A binder for this bacterial four-helix bundle protein faces a mixed chemical problem. The site is a helical surface where methionine, valine, leucine and aromatic side chains lie among arginines and glutamates, so nonpolar patches must be covered without leaving the neighbouring charges short of water or partners.

Target sequence: MAFDFEKLIVWRKTAELSEKVNEIVITFPANELYIVVSQFNRAADSISLNIVEGSTGQYAEFKKSLGYAFRSDMETVGCLHLALRRKYISDIGFEDLYKKCEEFLVMINALRKSLIKL

Starting design, an 81-residue minibinder: MSDQETLQKLVDDLKKNNPNLTPSQKAFLKRQDEYVKAPDFDLSKVASSALIEILALSNNPEFADDVKMAQKVLDAVEKLQ

This is the structural model for those sequences.
């Protein structure tokens, strides 16, 4: 099967994160449009897109795409810190999204480990 | 001292020695404090939390001090292993 249960769960959760990021960045100041807003949207969108792209059943390509998803997740965390420092998101909003990013790193790494063992 | 007591002391010292914590530093130390105080204390959770900060922030010089703080935690965990 091109998707298994773990891939589907991670994909759905990362897509939900991407939607939340897209909604939040609309509220950022206009001067951030091509700086923080653009970077944040791209990083968050790329997490789920790399998981879907890698789910084609090509083993070596999936392993590579999970690496890109991991990097995109880390970049998203970096954007969360920038937004927090610039006070575009609340402490509660930061903690909520940070926990999601942290959970996704664990899931992505577990998927990468399962591919190495095989 | 136990590994948990050693890391608790480090987290407490980081709070005491940095009276003007940034919001990111406060969030980081809050997470470390939660992990160190957890009934299911796990060195690997403390290490992975510090590593996330380092990897996410190392390319942005605005967060150089945040990276240094996370590196101190990661170094301490590595010494306990």
């Amino acid at each position: 099967m091109a998707f298994d249960f773990e891939k589907l769960i991670v994909w759905r959760k990362t897509a939900e994160l991407s939607e939340k990021v897209n909604e939040i960045v609309i509220t950022f100041p206009a001067n951030e449009l091509y700086i923080v807003v653009s970077q944040f949207n791209r990083a968050a969108d790329s997490i789920s897109l790399n998981i879907v792209e890698g789910s084609t059943g090509q083993y070596a390509e999936f392993k590579k795409s999970l690496g890109y998803a991991f990097r995109s997740d880390m970049e998203t965390v970096g954007c969360l810190h920038l937004a927090l420092r610039r006070k575009y998101i609340s402490d509660i909003g930061f903690e909520d999204l940070y926990k999601k990013c942290e959970e996704f790193l664990v899931m992505i790494n577990a998927l990468r480990k399962s591919l190495i063992k095989l | 001292m136990s590994d948990q007591e050693t890391l608790q002391k480090l987290v407490d010292d980081l709070k005491k020695n940095n009276p003007n914590l940034t919001p990111s530093q406060k969030a980081f130390l809050k997470r470390q404090d939660e992990y160190v105080k957890a009934p299911d204390f796990d060195l690997s959770k403390v290490a992975s939390s510090a590593l996330i900060e380092i990897l996410a922030l190392s390319n942005n010089p605005e967060f150089a001090d945040d990276v240094k703080m996370a590196q101190k935690v990661l170094d301490a965990v590595e010494k306990l292993q």

All structures and outcomes here are computed rather than measured, and real binding may differ. Each step is compared with the parent, the best design up to that point.

## Step 1: Positions 31, 52 and 55

The replacements are p.Arg31Leu/p.Ile52Leu/p.Leu55Phe. Binder Arg31, in helix 2, forms a salt bridge with target Glu95 and a hydrogen bond with Tyr98. In helix 3, Ile52 and Leu55 share the target's Met74, with Ile52 also reaching its Glu102 and Leu105.

Predicted binding drops sharply, and no reliable bound arrangement emerges. Leucine cannot make arginine's polar bonds, though the reshaped nonpolar pair may also be responsible.

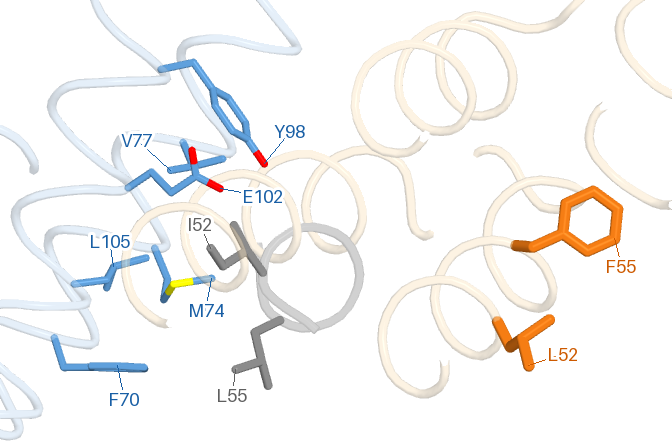
The p.Ile52Leu/p.Leu55Phe replacements are overlaid on the parent's pose near target Met74, Val77 and Leu105, with old side chains gray, new ones orange and target residues blue. Only one of the repeated predictions is pictured each time, with dashes for its possible hydrogen bonds; the discussion ignores those that don't recur across predictions.

## Step 2: Positions 31, 53 and 62

The conservative set p.Arg31Lys/p.Glu53Gln/p.Glu62Asp alters Arg31 and two glutamates. Binder Glu53 hydrogen-bonds to target His81 and Tyr98, while loop residue Glu62 pairs with target Arg85 and Arg86.

The modelled affinity trails the parent's by a wide margin, and the binder's placement is uncertain. Similar side chains still differ in reach and bonding geometry, which may matter here.

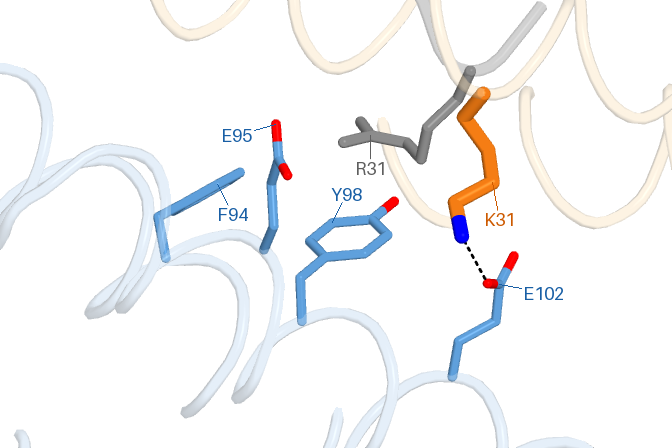
The p.Arg31Lys replacement is shown with target Glu95 and Tyr98.

## Step 3: Positions 53, 55 and 63

In p.Glu53Met/p.Leu55Tyr/p.Phe63Met, the binder gives up the hydrogen-bonding glutamate, the leucine on target Met74, and a loop phenylalanine resting against target His81, Leu82 and Arg85.

In prediction, this binder ranks above the parent and takes its place. Met53 only grazes target His81, Tyr55 and Met63 keep their predecessors' partners, and Ile52 gains contact with target Tyr98. Flexible methionines may fit more easily, and removing glutamate may spare the cost of dehydrating a charge, but no single replacement can be credited.

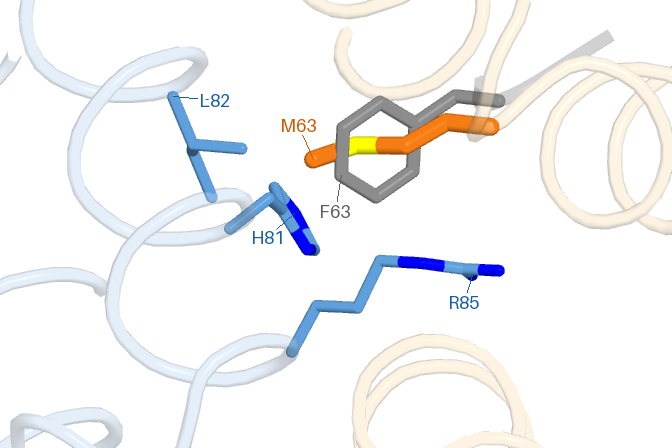
The p.Phe63Met replacement is shown with target His81, Leu82 and Arg85.

## Step 4: Positions 56 and 57

The pair p.Ala56Asn/p.Leu57Gln places amides in helix 3, where Ala56 touches target Val77 and Leu57 touches target His81.

With these applied, expected binding is greatly reduced, and no dependable complex results. The amides may be buried without partners, and asparagine may overfill alanine's space.

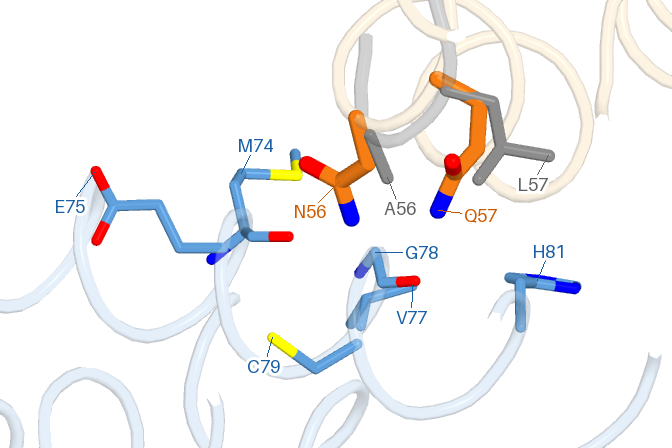
The p.Ala56Asn/p.Leu57Gln pair is overlaid on the parent's pose near target Val77, Gly78 and His81.

## Step 5: Positions 31, 35 and 57

Next comes p.Arg31Leu/p.Tyr35Glu/p.Leu57Tyr. In the parent, Arg31 pairs with target Glu95, Tyr35 hydrogen-bonds to target Glu102, and Leu57 lies against target His81.

Grafting these onto the parent greatly loosens its predicted grip, leaving its position unresolved. Plausibly, removing a positive charge and adding a negative one suits this acidic patch poorly, and Tyr57 may add crowding.

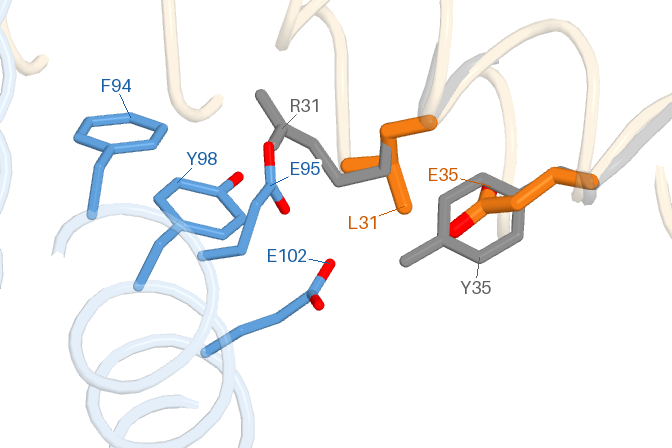
The p.Arg31Leu/p.Tyr35Glu pair is overlaid on the parent's pose near target Glu95, Tyr98 and Glu102.

## Step 6: Positions 23 and 52

The pair p.Pro23Val/p.Ile52Lys exchanges a helix 2 proline touching target Leu84 and the isoleucine lying among target Met74, Tyr98 and Leu105.

For predicted binding, the pair is strongly detrimental, and new contacts cannot be trusted. Lysine would bring charge into a largely nonpolar patch, while valine lacks proline's backbone constraint.

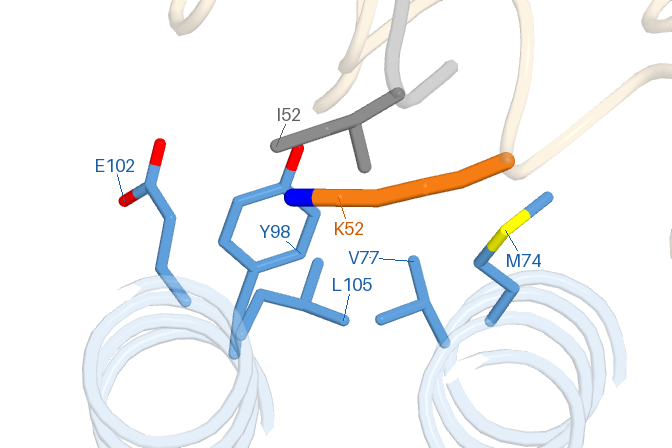
The p.Ile52Lys replacement is shown with target Met74, Val77 and Leu105.

## Step 7: Positions 23 and 63

With p.Pro23Trp/p.Met63Asp, a large ring replaces the proline on target Leu84, and a carboxylate replaces the methionine on target His81, Leu82 and Arg85.

Computed binding falls steeply, with no convincing docking geometry. Tryptophan may be too bulky, and aspartate probably cannot replace methionine's nonpolar packing, despite the nearby arginine.

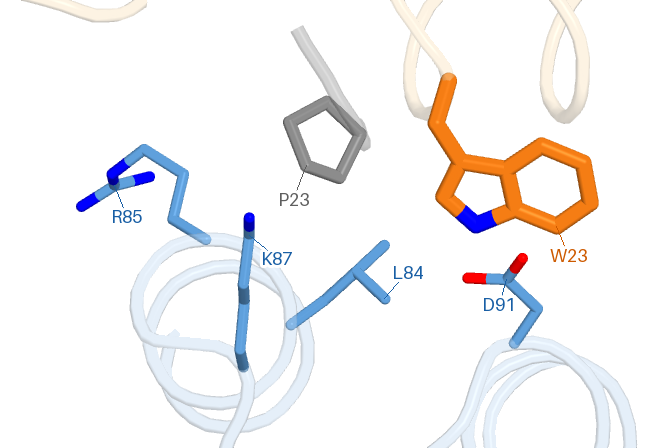
The p.Pro23Trp replacement is shown with target Leu84, Arg85 and Lys87.

## Step 8: Positions 22 and 39

Two loop residues become acidic in p.Thr22Asp/p.Pro39Asp. Binder Thr22 only brushes target Arg85, and Pro39 has no lasting contact with the target.

The predicted affinity exceeds the parent's, and both replacements are carried forward. Asp22 forms a salt bridge with target Arg85, while Asp39 remains unengaged. Binder Pro23, Ser24 and Met53 gain packing against target Lys87, Arg85 and His81 respectively, although Ile52 leaves target Tyr98. The new ion pair is a plausible cause, but Asp22 is not tested alone.

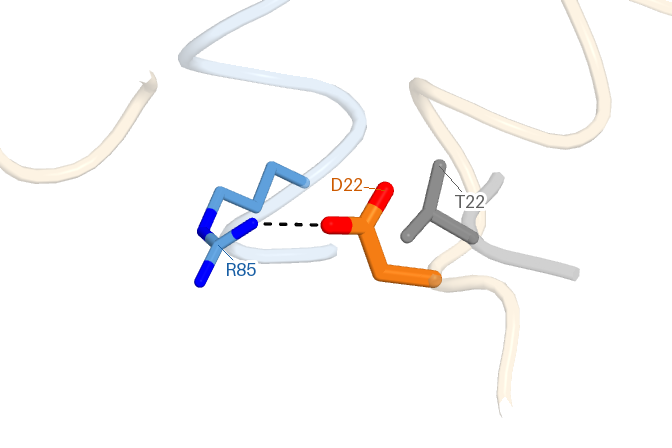
The p.Thr22Asp replacement is shown with target Arg85.

## Step 9: Positions 23 and 60

The pair p.Pro23Ala/p.Asn60Gly trims the proline, now against target Leu84 and Lys87, and a loop asparagine that skims target Leu82.

This binder is expected to rank far below the parent. Ala23 retains only target Leu84, Gly60 makes no persistent contact, and binder Glu62 loses its packing and salt bridge with target Arg85. Both replacements free the backbone, which may unsettle neighbouring contacts.

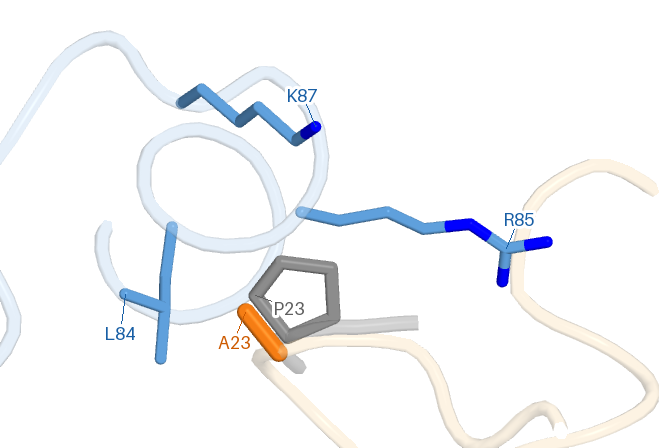
The p.Pro23Ala replacement is shown with target Leu84, Arg85 and Lys87.

## Step 10: Positions 24, 31 and 53

The set p.Ser24His/p.Arg31His/p.Met53Asn surrounds target His81. In the current parent, Ser24 and Arg31 hydrogen-bond to that residue and Met53 leans on it, with Arg31 also bonding to target Tyr98.

With the set applied, modelled binding is much reduced and the complex is poorly defined. Histidine may be too large at 24 and too short at 31, while asparagine offers less nonpolar surface than methionine.

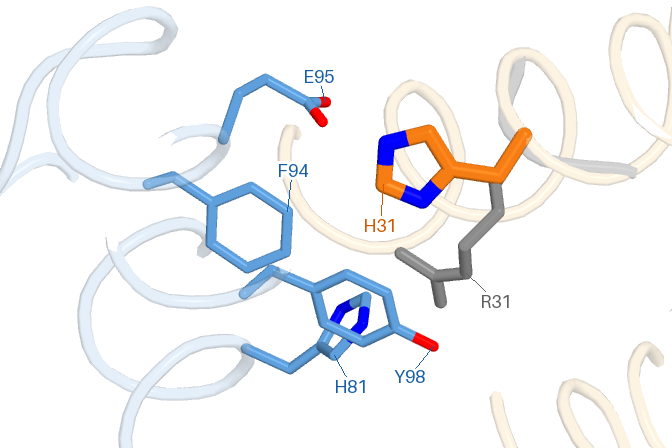
The p.Arg31His replacement is overlaid on the parent's pose near target His81 and Tyr98.

## Step 11: Positions 31, 53 and 63

In p.Arg31Gln/p.Met53Glu/p.Met63Thr, the binder exchanges the arginine bonded to target His81 and Tyr98, along with both methionines touching that histidine.

These replacements severely loosen the computed grip, and no clear binding mode remains. Glutamine and threonine may fall short of the old partners, while Glu53 returns a charge to a packed position.

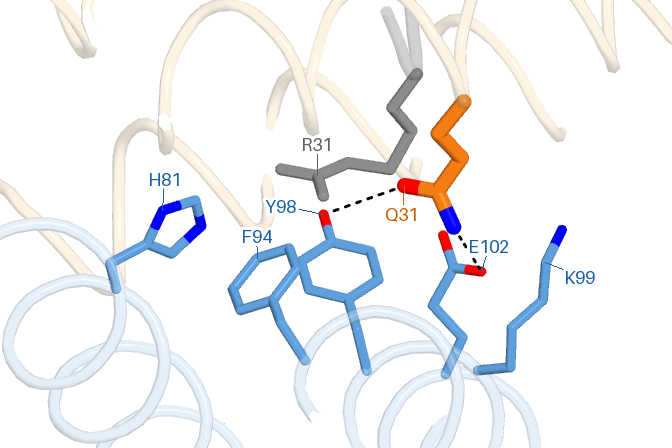
The p.Arg31Gln replacement is shown with target His81, Phe94 and Tyr98.

## Step 12: Positions 24 and 31

The pair p.Ser24Leu/p.Arg31Tyr changes both binder residues that hydrogen-bond to target His81, leaving the methionines intact.

The predicted effect is highly detrimental, and the binder cannot be placed with confidence. Lost hydrogen bonds and added bulk are both possible causes.

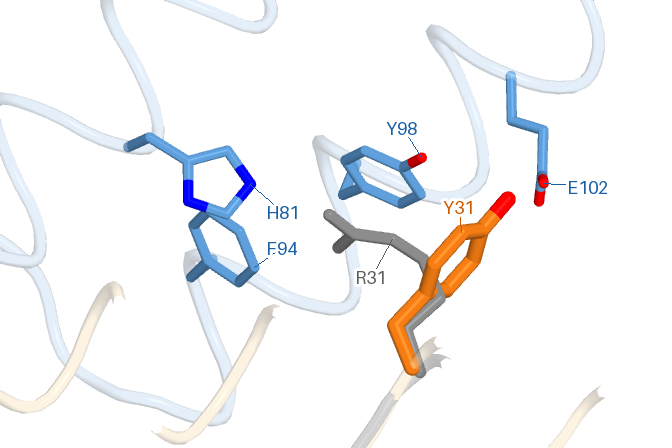
The p.Arg31Tyr replacement is overlaid on the parent's pose near target His81, Phe94 and Tyr98.

## Step 13: Positions 3 and 55

The pair p.Asp3Lys/p.Tyr55Leu reverses a helix 1 charge that has no regular target partner, and restores leucine where Tyr55 touches target Arg71 and Met74.

Predicted binding stays about level, and the parent is retained. Lys3 finds no partner either, and Leu55 keeps only target Met74. The tyrosine's extra contact therefore seems dispensable.

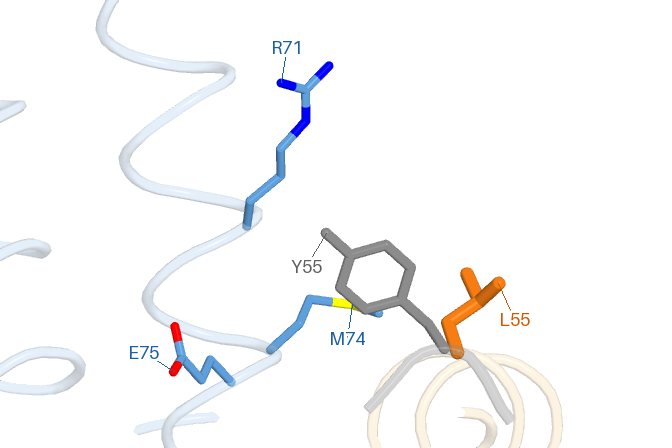
The p.Tyr55Leu replacement is shown with target Arg71 and Met74.

## Step 14: Positions 35 and 52

In p.Tyr35Lys/p.Ile52Val, the outgoing tyrosine hydrogen-bonds to target Glu102, and the isoleucine touches target Met74, Val77 and Leu105.

The modelled affinity exceeds that of the parent, which this design succeeds. Lys35 makes a salt bridge with target Glu102, and Val52 keeps target Met74 and Val77 while losing Leu105. Charge pairing, an easier fit for valine, or both may explain the gain.

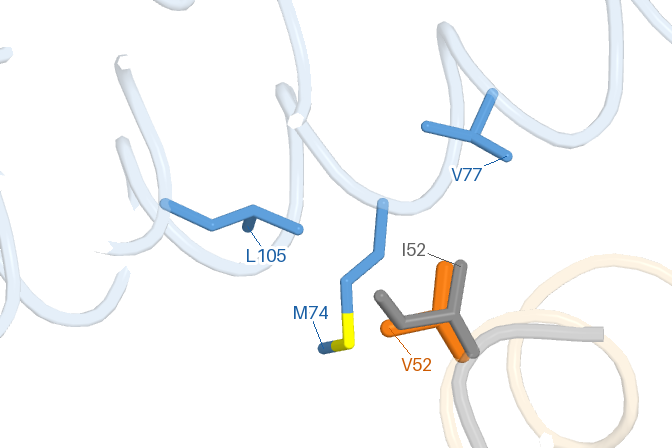
The p.Ile52Val replacement is shown with target Met74, Val77 and Leu105.

## Step 15: Positions 60 and 63

The pair p.Asn60Asp/p.Met63Phe puts a charge where asparagine grazes target Leu82, and restores phenylalanine where methionine meets target His81, Leu82 and Arg85.

The binder is predicted to rank below the parent. Both new residues keep the old partners, and helix 3 gains packing on target Val77, His81 and Leu105. However, binder Pro23 and Ser24 part from target Lys87 and Arg85, and Arg31 loses its bond to target His81. The rigid ring or the added charge may shift the binder at the expense of helix 2.

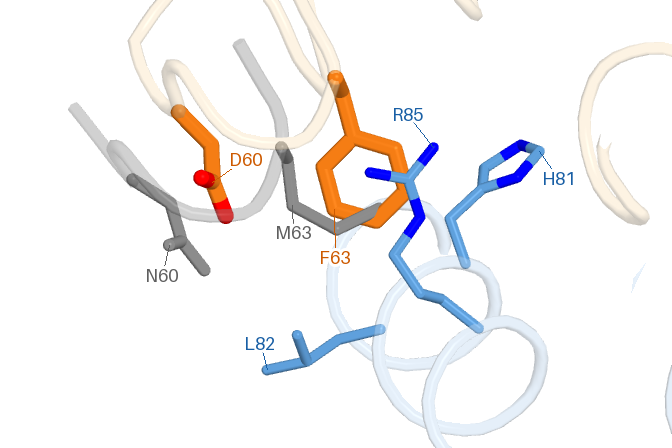
The p.Asn60Asp/p.Met63Phe pair is shown with target His81, Leu82 and Arg85.

## Step 16: Positions 27, 31 and 52

Three rings enter with p.Ala27Phe/p.Arg31Phe/p.Val52Phe. Binder Ala27 sits against target Phe94, Arg31 bonds to target His81 and Tyr98, and Val52 covers target Met74 and Val77.

With these applied, expected binding is sharply reduced, and no credible complex appears. The rings probably crowd spaces suited to small residues, and Phe31 cannot supply arginine's hydrogen bonds.

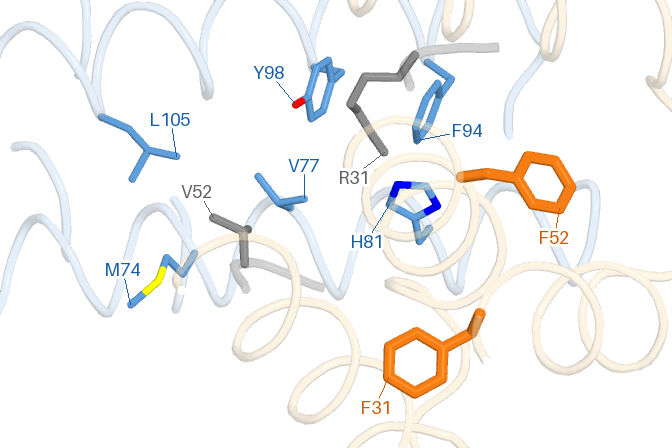
The p.Arg31Phe/p.Val52Phe pair is overlaid on the parent's pose near target Met74, Val77, His81 and Tyr98.

## What the site asks of a binder

The best design is that of step 14, predicted to bind far better than the start and modelled with a confident interface. It carries p.Thr22Asp/p.Tyr35Lys/p.Pro39Asp/p.Ile52Val/p.Glu53Met/p.Leu55Tyr/p.Phe63Met.

Final sequence: MSDQETLQKLVDDLKKNNPNLDPSQKAFLKRQDEKVKADDFDLSKVASSALVMIYALSNNPEMADDVKMAQKVLDAVEKLQ

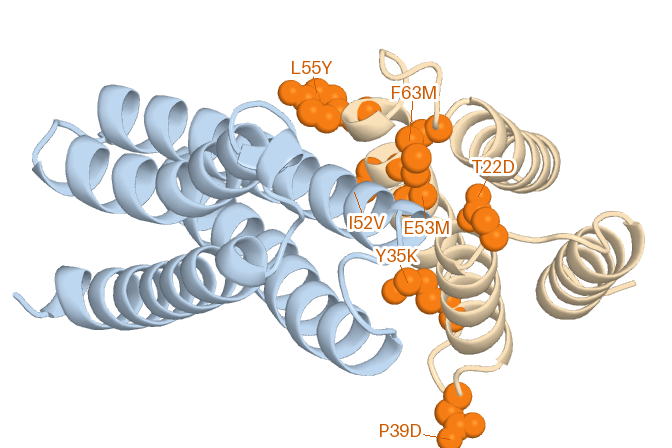
The final complex is shown with the target pale blue, the binder pale orange and side chains that differ from the start as orange spheres.

The predictions favor modest nonpolar side chains flanked by complementary charges. Binder Val52 covers target Met74 and Val77, methionines at 53 and 63 meet target His81, and position 55 accepts tyrosine or leucine. On one flank, acidic residues at 22 and 62 pair with target Arg85, the latter also with Arg86. On the other, Lys35 pairs with target Glu102.

They also favor keeping binder Pro23 against target Leu84, small residues at 24, 27 and 56, leucine at 57, and the hydrogen bonds of Ser24 and Arg31 to target His81. Every variant lacking Arg31 or Pro23 fares far worse, although always alongside other replacements, so individual preferences remain inferences. What the predictions disfavor is bulky rings at small positions, polar or charged groups on the nonpolar contacts, and added backbone freedom beside the interface.